The target is a bacterial CN hydrolase domain-containing protein.

Target sequence: MGRHPVVKSGIVQFDVCLGEIDHNLAVAKRLITSLARKGVQLVLLPEMWSTGFVNDSLEELSETTPEILEELMRLAKKRQLTIIGSLPEKRVDGIYNTAYVVDRGVVCAEYRKVHLFTPTSEDKYFKSGRNAVVANTSLGRIGLMICYDLRFPELCRALALKGAEIIAVVAQWPAARVSHWDVLLKARAVENQVFVLGANRSGRDDELIYAGHSRLVSPYGEVLARAARRSATISATIDLSVLEQTRKQIPCLEQRVPEAYE

Starting binder: MLDEDDEIDRVIKYLAREYGWEGVEPIVAVPAEFADGTLAYEIEYETEEREAEFNVEIKDGVATVTDEDGNVESFPLTADD

Co-folded model of the target and the binder:
């Protein structure tokens, strides 16, 4: 039967300018439009792509997120896209680092980063989420992860067991740990038999140099497309029918013995 | 030896100088690596007045640039380029 969506997927890797929302939005829209003209249907943006981590002004800057989402909804509807990236979400109880899934003009899912990175005091400015999220999109089931989440195999496995076909990882991952980024993306793809799309920022801010190294990885661990450190776009066609084939050959998800792992 | 970022930066510098794009930030699209290890780039320039696209292949330290008219040139990417 028709379990055969072919999804041309892309990633925007760019140098997020701290606190410069209008600039960052203009750059993101330009790069998304370039990918759309090449037939890309799914586009990932980095973590906190509108603001970067500007903790002193976080509350003020988070007020712009609804307007940014309206812009993304219009673009995604016009170009028939699914767009994923994280933004600061202001709520009554605090501010979350939230990945939004904009699918053809609607926000269809929101994932609040579960694992906050305490060495940079992320936990002092953001509240953590408490739920794993798999988005049901026009392009398939997409599990959501943000940056530091990548270090936690338990979350990616939970997403896979919830039916994720693609894992979207949006990040501002430092250059000093690029080798961890590269190996973890592959590991998550292979061990869970899913596609993993890792979208990282490039460039630097006052505190860190960022790795770039955005990648699309197959369930066999093959890197289908990759960027180096600099700003770039990447894309590749992914065939979700590969998942069923892979899982028939090596049915490791079915062969788990959870009572042994307690 | 030049890494990938240094190599593409040299190509961008060449395009800026030889094709008149100084001061214009390009979009660098990295579509795919060919089976023989050739890296392929699409480099796009756009201003209000003009636009251009270049296809760039890099293999073994040599860049091959193809413009929109199909003109092809190749040059080595070394420290003295």
């Amino acid at each position: 039967m028709g379990r055969h969506p072919v999804v041309k997927s892309g990633i925007v890797q760019f140098d997020v300018c701290l606190g410069e929302i209008d600039h960052n939005l203009a750059v993101a829209k330009r790069l998304i439009t370039s990918l759309a003209r090449k037939g890309v249907q799914l586009v990932l943006l980095p973590e906190m792509w509108s603001t970067g981590f500007v903790n002193d002004s976080l509350e003020e800057l988070s007020e712009t997120t609804p307007e940014i989402l309206e812009e993304l909804m219009r673009l995604a509807k016009k170009r028939q896209l699914t767009i994923i990236g994280s933004l600061p979400e202001k709520r009554v109880d605090g501010i979350y680092n939230t990945a939004y899934v904009v699918d053809r003009g609607v926000v269809c899912a929101e994932y609040r980063k579960v694992h906050l990175f305490t060495p940079t005091s992320e936990d002092k400015y953001f509240k953590s989420g408490r739920n794993a999220v798999v988005a049901n999109t026009s392009l398939g089931r997409i599990g959501l992860m943000i940056c530091y989440d990548l270090r936690f195999p338990e979350l990616c496995r939970a997403l896979a067991l919830k039916g994720a076909e693609i894992i979207a990882v949006v990040a501002q991952w430092p250059a000093a740990r690029v080798s961890h980024w590269d190996v973890l993306l592959k590991a998550r793809a292979v061990e869970n038999q899913v596609f993993v799309l890792g979208a990282n920022r490039s460039g630097r801010d006052d505190e860190l140099i960022y790795a770039g190294h955005s990648r699309l990885v197959s369930p066999y661990g093959e890197v289908l497309a990759r960027a180096a450190r600099r700003s770039a776009t990447i894309s590749a066609t992914i065939d979700l029918s590969v998942l069923e084939q892979t899982r028939k050959q090596i049915p490791c998800l079915e062969q788990r013995v959870p009572e042994a792992y307690e | 030896m030049l890494d990938e970022d240094d190599e593409i930066d040299r190509v961008i510098k060449y395009l800026a100088r030889e094709y008149g794009w100084e001061g214009v930030e390009p979009i660098v699209a990295v579509p795919a690596e060919f089976a023989d290890g050739t890296l392929a780039y699409e480099i796009e320039y756009e201003t209000e007045e003009r636009e251009a696209e270049f296809n760039v292949e890099i293999k073994d330290g040599v860049a091959t640039v193809t413009d929109e008219d199909g003109n092809v040139e190749s040059f080595p990417l070394t420290a003295d380029d």

Every structure and binding effect described here is computed rather than measured.

## Design 1

Problem: In the starting binder, our first parent, helix residue I12 grazes target R230, and strand residue E46 grazes target R37. What does I12V/E46D do?

Solution: Predicted binding is much weaker, and no reliable complex emerges. Both side chains get shorter, but their marginal contacts do not explain so large a loss.

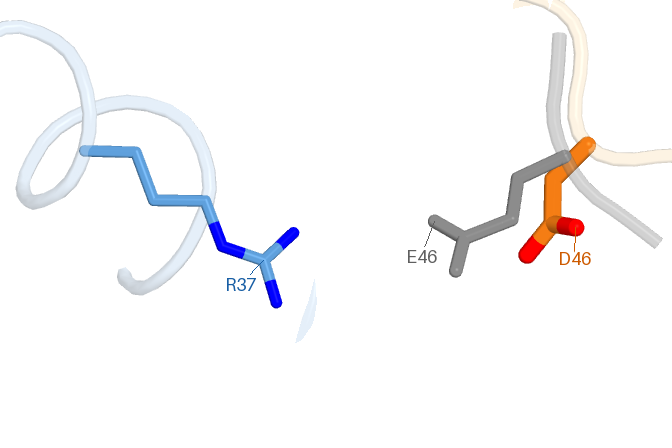
E46D near target R37, overlaid on the parent's pose, with the old side chain gray, the new one orange and target residues blue. Throughout, dashed lines are the polar contacts of just the one model drawn; the text counts only contacts that most of the models share.

## Design 2

Problem: Binder helix residue D5 lies against target R229, forms a salt bridge with it and hydrogen-bonds to the backbone of R229 and R230. Binder strand residue L39 brushes target R226. How does D5H/L39I fare?

Solution: It scores far below the parent and cannot be placed with confidence. Histidine lacks aspartate's negative charge and probably fits this arginine-rich loop poorly, though L39I may contribute.

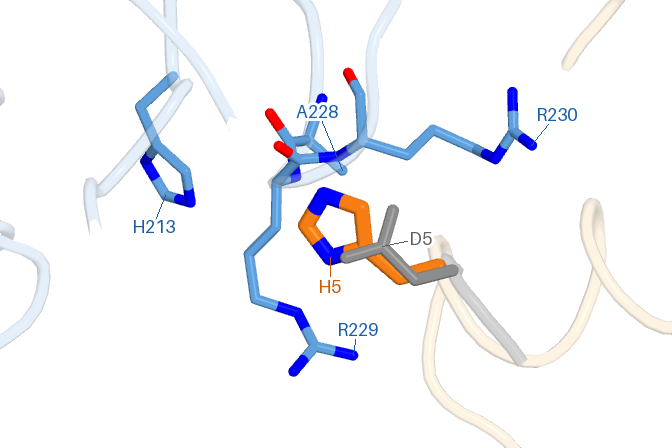
D5H overlaid on the parent's pose, with target H213, A228, R229 and R230.

## Design 3

Problem: On the binder's first strand, V28 and V30 pair with the backbone of target T233 and rest against target A232 and I234, respectively. Binder P31 skims target S235. What follows from V28I/V30N/P31F?

Solution: Computed binding goes up sharply, and this becomes the parent. The binder shifts: I28 adds backbone pairing with target S231, F31 leans on target R226, and N30 makes only light contact. Binder D9 gains a salt bridge to target R229, binder I27 trades target R30 for S231 and A232, and binder E44 loses its hydrogen bond to target S34. Removing proline may help the strand pair, but no mutation can be credited alone.

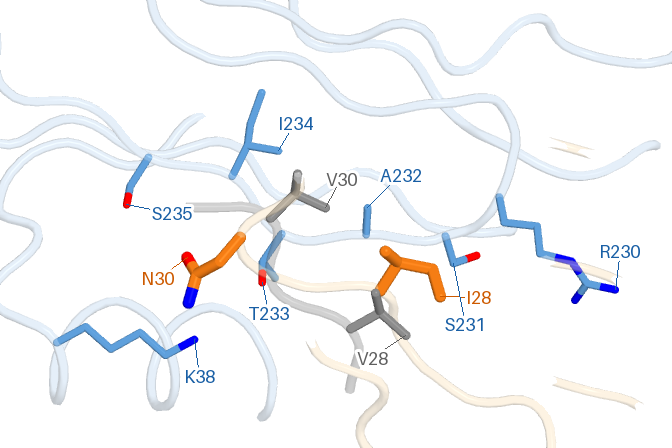
V28I and V30N with target K38 and R230 through S235.

## Design 4

Problem: Binder I28 pairs with the backbone of target S231 and T233 and touches A232, while binder loop residue E49 has no lasting target contact. What is the effect of I28V/E49D?

Solution: The pair is expected to reduce affinity greatly. V28 keeps the same contacts and D49 still has none, so the contacts leave the drop unexplained.

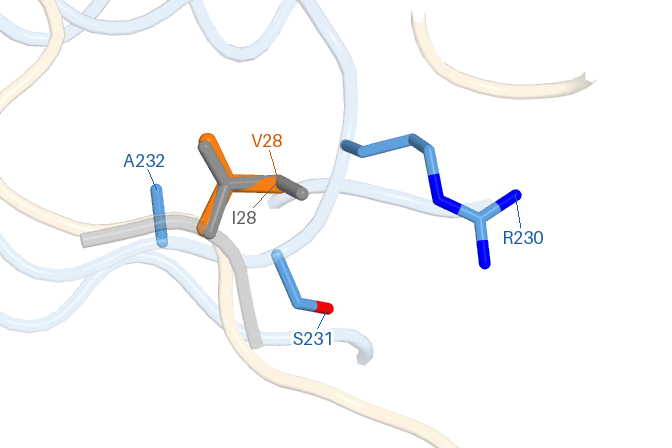
I28V with target R230, S231 and A232.

## Design 5

Problem: In the binder's helix, E4 forms a salt bridge with target R226 and touches A228, while D9 bridges to target R229 and R230. Binder F31 rests on target R226. How does E4K/D9A/F31T compare?

Solution: It is predicted to be strongly deleterious, with no dependable binding mode. Reversing one negative charge and removing another beside arginines is a likely cause, perhaps compounded by losing the aromatic ring.

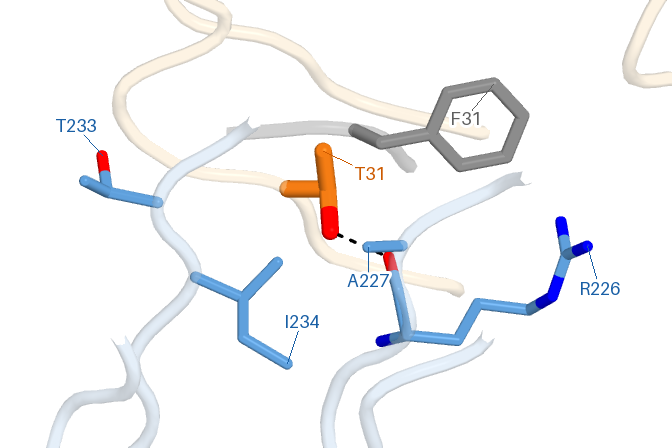
F31T with target R226, A227, T233 and I234.

## Design 6

Problem: Binder I28 still lies along target S231 to T233, and binder F31 against target R226. What does I28V/F31I do?

Solution: Predicted binding is stronger, making this the new parent. V28 keeps backbone pairing only with target T233, and I31 just reaches target K38. Binder D3 gains a salt bridge to target R229, and binder D5 gains packing and a hydrogen bond with target R230. Meanwhile, binder D9 lets go of target R229, and binder I12 and E25 lose their packing and salt bridge, respectively, with target R230. Since design 4 also carries I28V, the gain may reflect F31I or the retention of E49.

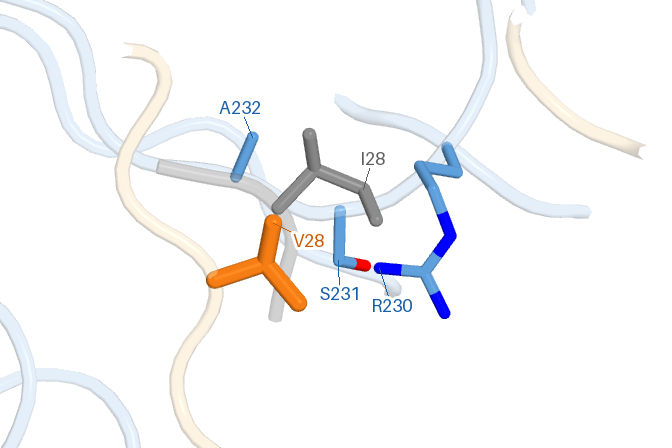
I28V beside target R230, S231 and A232.

## Design 7

Problem: Binder helix residue I8 grazes target R230, and D9 forms a salt bridge with it. On the binder's second strand, E42 pairs with target K38. What happens with I8F/D9Y/E42A?

Solution: Computed binding goes down steeply, and the binder's placement becomes uncertain. Lost charge pairing on both sides of the central strand is a plausible cause, and the new rings may crowd the target loop.

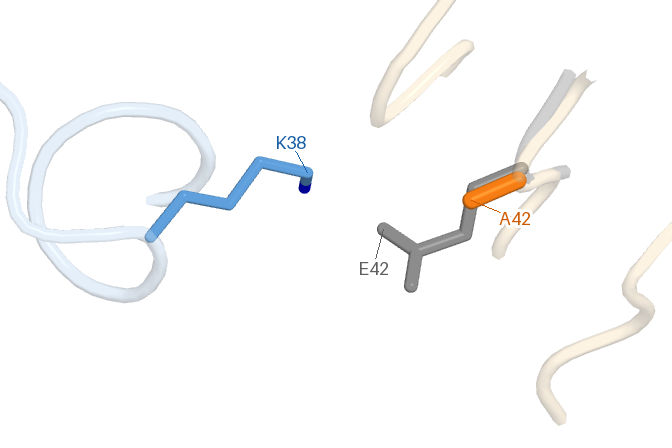
E42A overlaid on the parent's pose, near target K38.

## Design 8

Problem: Binder V28 pairs with the backbone of target T233. Binder N71, on a strand, and T78, in a loop, make no stable target contact. Where does V28I/N71E/T78R land?

Solution: It scores far below the parent. I28 adds packing with target R230 and backbone pairing with S231, while E71 and R78 stay unengaged. However, binder E25 and N30 lose hydrogen bonds to target R30 and R226, respectively, and binder I27 leaves target S34. These losses may outweigh the local gain.

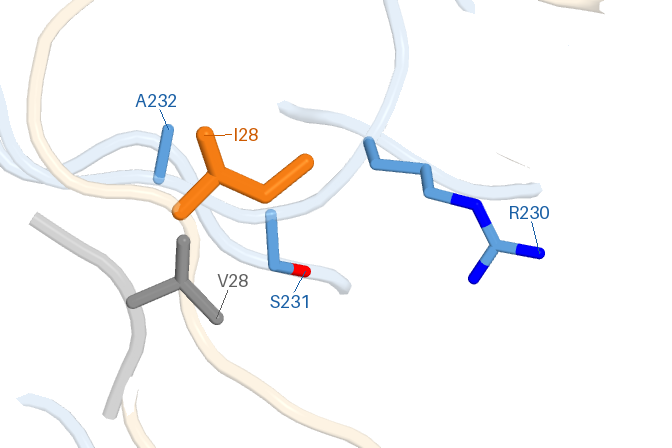
V28I with target R230, S231 and A232.

## Design 9

Problem: The backbone of binder loop residue E25 hydrogen-bonds to target R30. On the binder's first strand, I27 nestles against target R30, L31 and S34, and E33 forms a salt bridge with target R226. What does E25Y/I27V/E33Q do?

Solution: It is expected to reduce affinity severely, and no trustworthy complex is found. Valine probably covers less of the target helix, and neutral glutamine cannot keep the salt bridge.

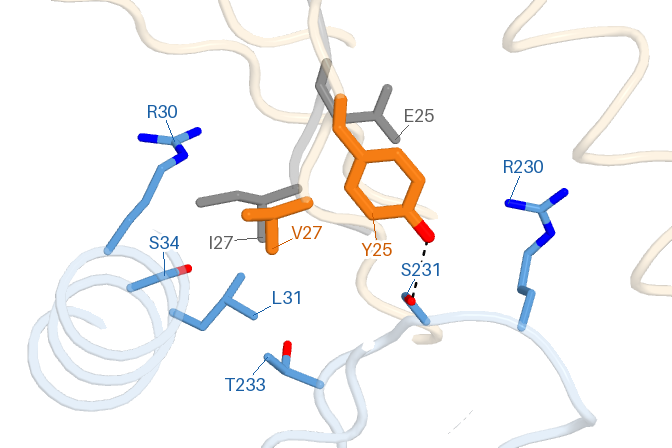
I27V and E25Y with target R30, L31, S34, R230, S231 and T233.

## Design 10

Problem: Binder D5 grips target R229 and R230, and binder V28 pairs with target T233. On the binder's second strand, E44 hydrogen-bonds to target S34 and bridges to K38. How does D5E/V28K/E44A fare?

Solution: Predicted binding is far weaker, without a settled pose. Glutamate may be too long for D5's hydrogen bonds, lysine brings positive charge to a basic surface, and alanine cannot replace E44's polar contacts.

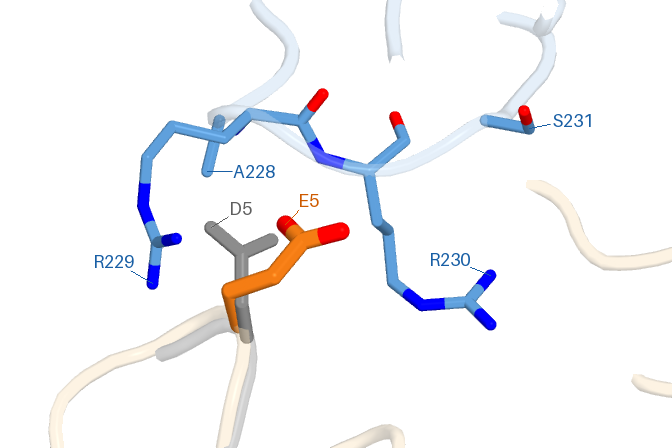
D5E overlaid on the parent's pose, with target A228 through S231.

## Design 11

Problem: Binder I27 sits against target R30, L31 and S34. Binder I31 brushes target K38, with which binder E42 forms a salt bridge. What comes of I27M/I31V/E42I?

Solution: The combination is predicted to be highly deleterious and yields no convincing pose. Isoleucine cannot pair with the lysine's charge, and flexible methionine may pack less snugly.

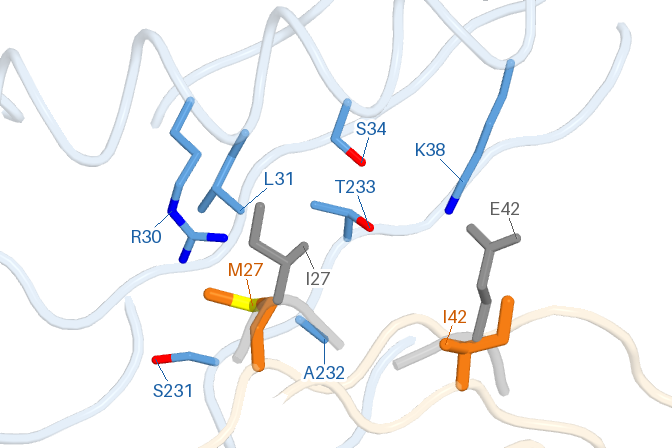
I27M and E42I with target residues including R30, L31, S34 and K38.

## Design 12

Problem: Binder loop residue D3 forms a salt bridge with target R229, binder I8 skims target R230, and binder I27 lies on the target helix. What does D3T/I8V/I27L do?

Solution: Computed binding falls a long way, leaving the complex unresolved. The lost charge may matter, as may leucine's different branching, but their effects cannot be separated.

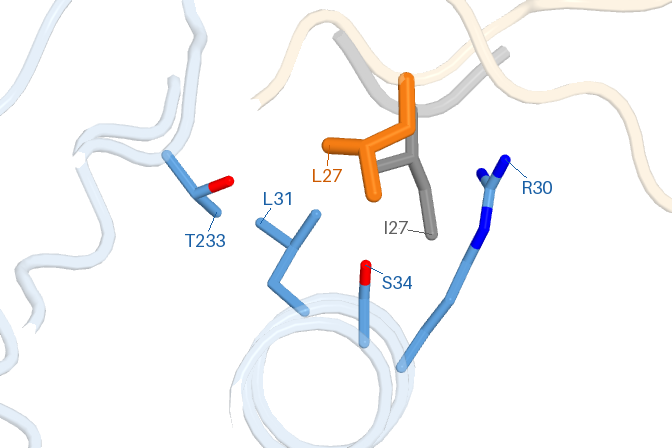
I27L with target R30, L31, S34 and T233.

## Design 13

Problem: Binder D9 bridges to target R230. On the binder's first strand, V28 pairs with target T233, and A29 lightly contacts target K38 and T233. How does D9S/V28I/A29I compare?

Solution: It scores far below the parent, with no reliable placement. Serine gives up the salt bridge, and extra bulk at binder position 29 may obstruct strand pairing.

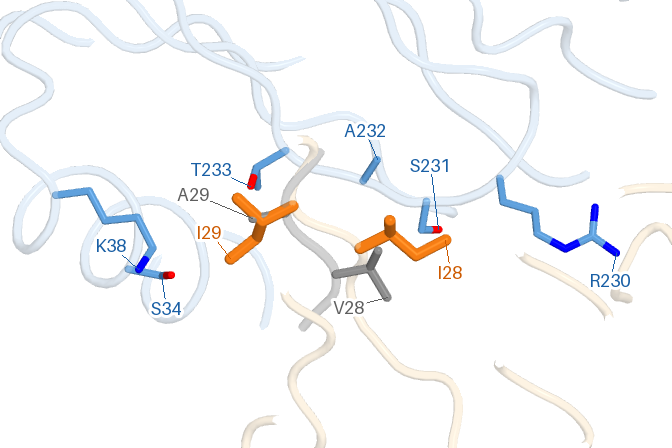
V28I and A29I with target S34, K38 and R230 through T233.

## Design 14

Problem: Binder E4 pairs with target R226 and touches A228, while binder I27 fits against target R30, L31 and S34. What is the effect of E4T/I27Y?

Solution: Predicted binding is much weaker, and the pose is uncertain. Tyrosine may be too large for this spot, and threonine offers the arginine no opposite charge.

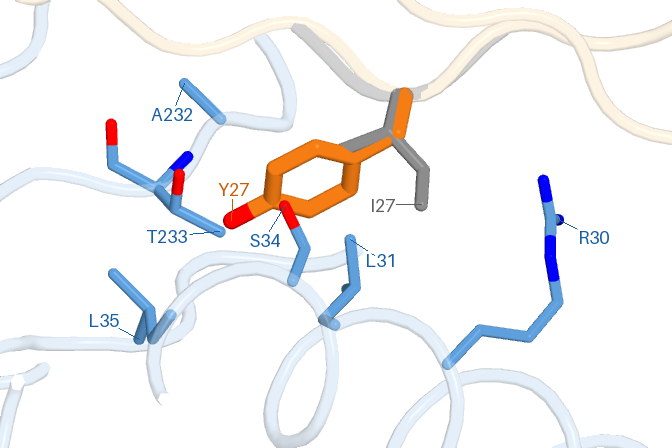
I27Y overlaid on the parent's pose, with target R30, L31, S34, L35, A232 and T233.

## Design 15

Problem: Binder D9 forms a salt bridge with target R230, while binder I31 and L39 graze target K38 and R226, respectively. What follows from D9S/I31G/L39Y?

Solution: It is expected to reduce affinity greatly, and no clear binding mode remains. Losing the acid is again a suspect, and glycine may loosen the strand.

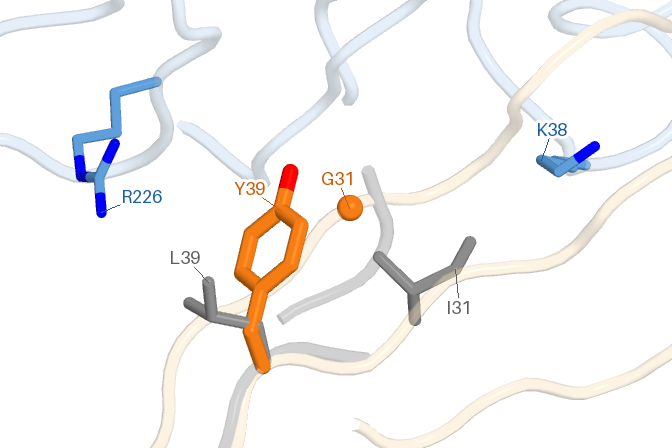
I31G and L39Y overlaid on the parent's pose, with target K38 and R226.

## What the predictions favor

The best binder is design 6, which differs from the start by V30N/P31I and has far stronger predicted binding.

Final sequence: MLDEDDEIDRVIKYLAREYGWEGVEPIVANIAEFADGTLAYEIEYETEEREAEFNVEIKDGVATVTDEDGNVESFPLTADD

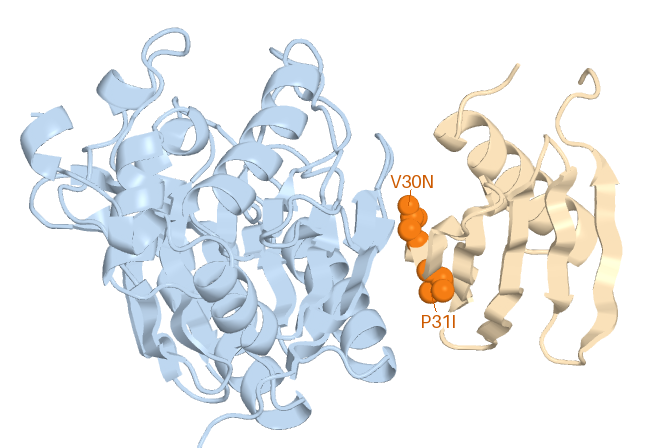
The final complex, with the target pale blue, the binder pale orange and the side chains changed by V30N/P31I as orange spheres.

The predictions favor a binder strand that pairs with the target's backbone, flanked by acidic side chains. Binder V28 and N30 pair with target T233, and N30 also hydrogen-bonds to the backbone of target R226 and rests on I234. Both improved designs have asparagine at binder position 30 and a sizeable hydrophobic residue in place of P31. Whether valine or isoleucine suits position 28 appears to depend on context. At binder position 27, the predictions favor isoleucine against target R30, L31 and S34: designs carrying valine, methionine, leucine or tyrosine there all score far lower.

The target's basic residues call for acids: binder D3 and D5 for target R229, binder D9 for target R230, binder E4 and E33 for target R226, and binder E42 and E44 for target K38. The short aspartate at position 5 also reaches the target loop's backbone. The predictions argue against removing these charges, adding lysine nearby, or crowding or loosening the paired strand. Because every design combines mutations, each single-position preference remains an inference.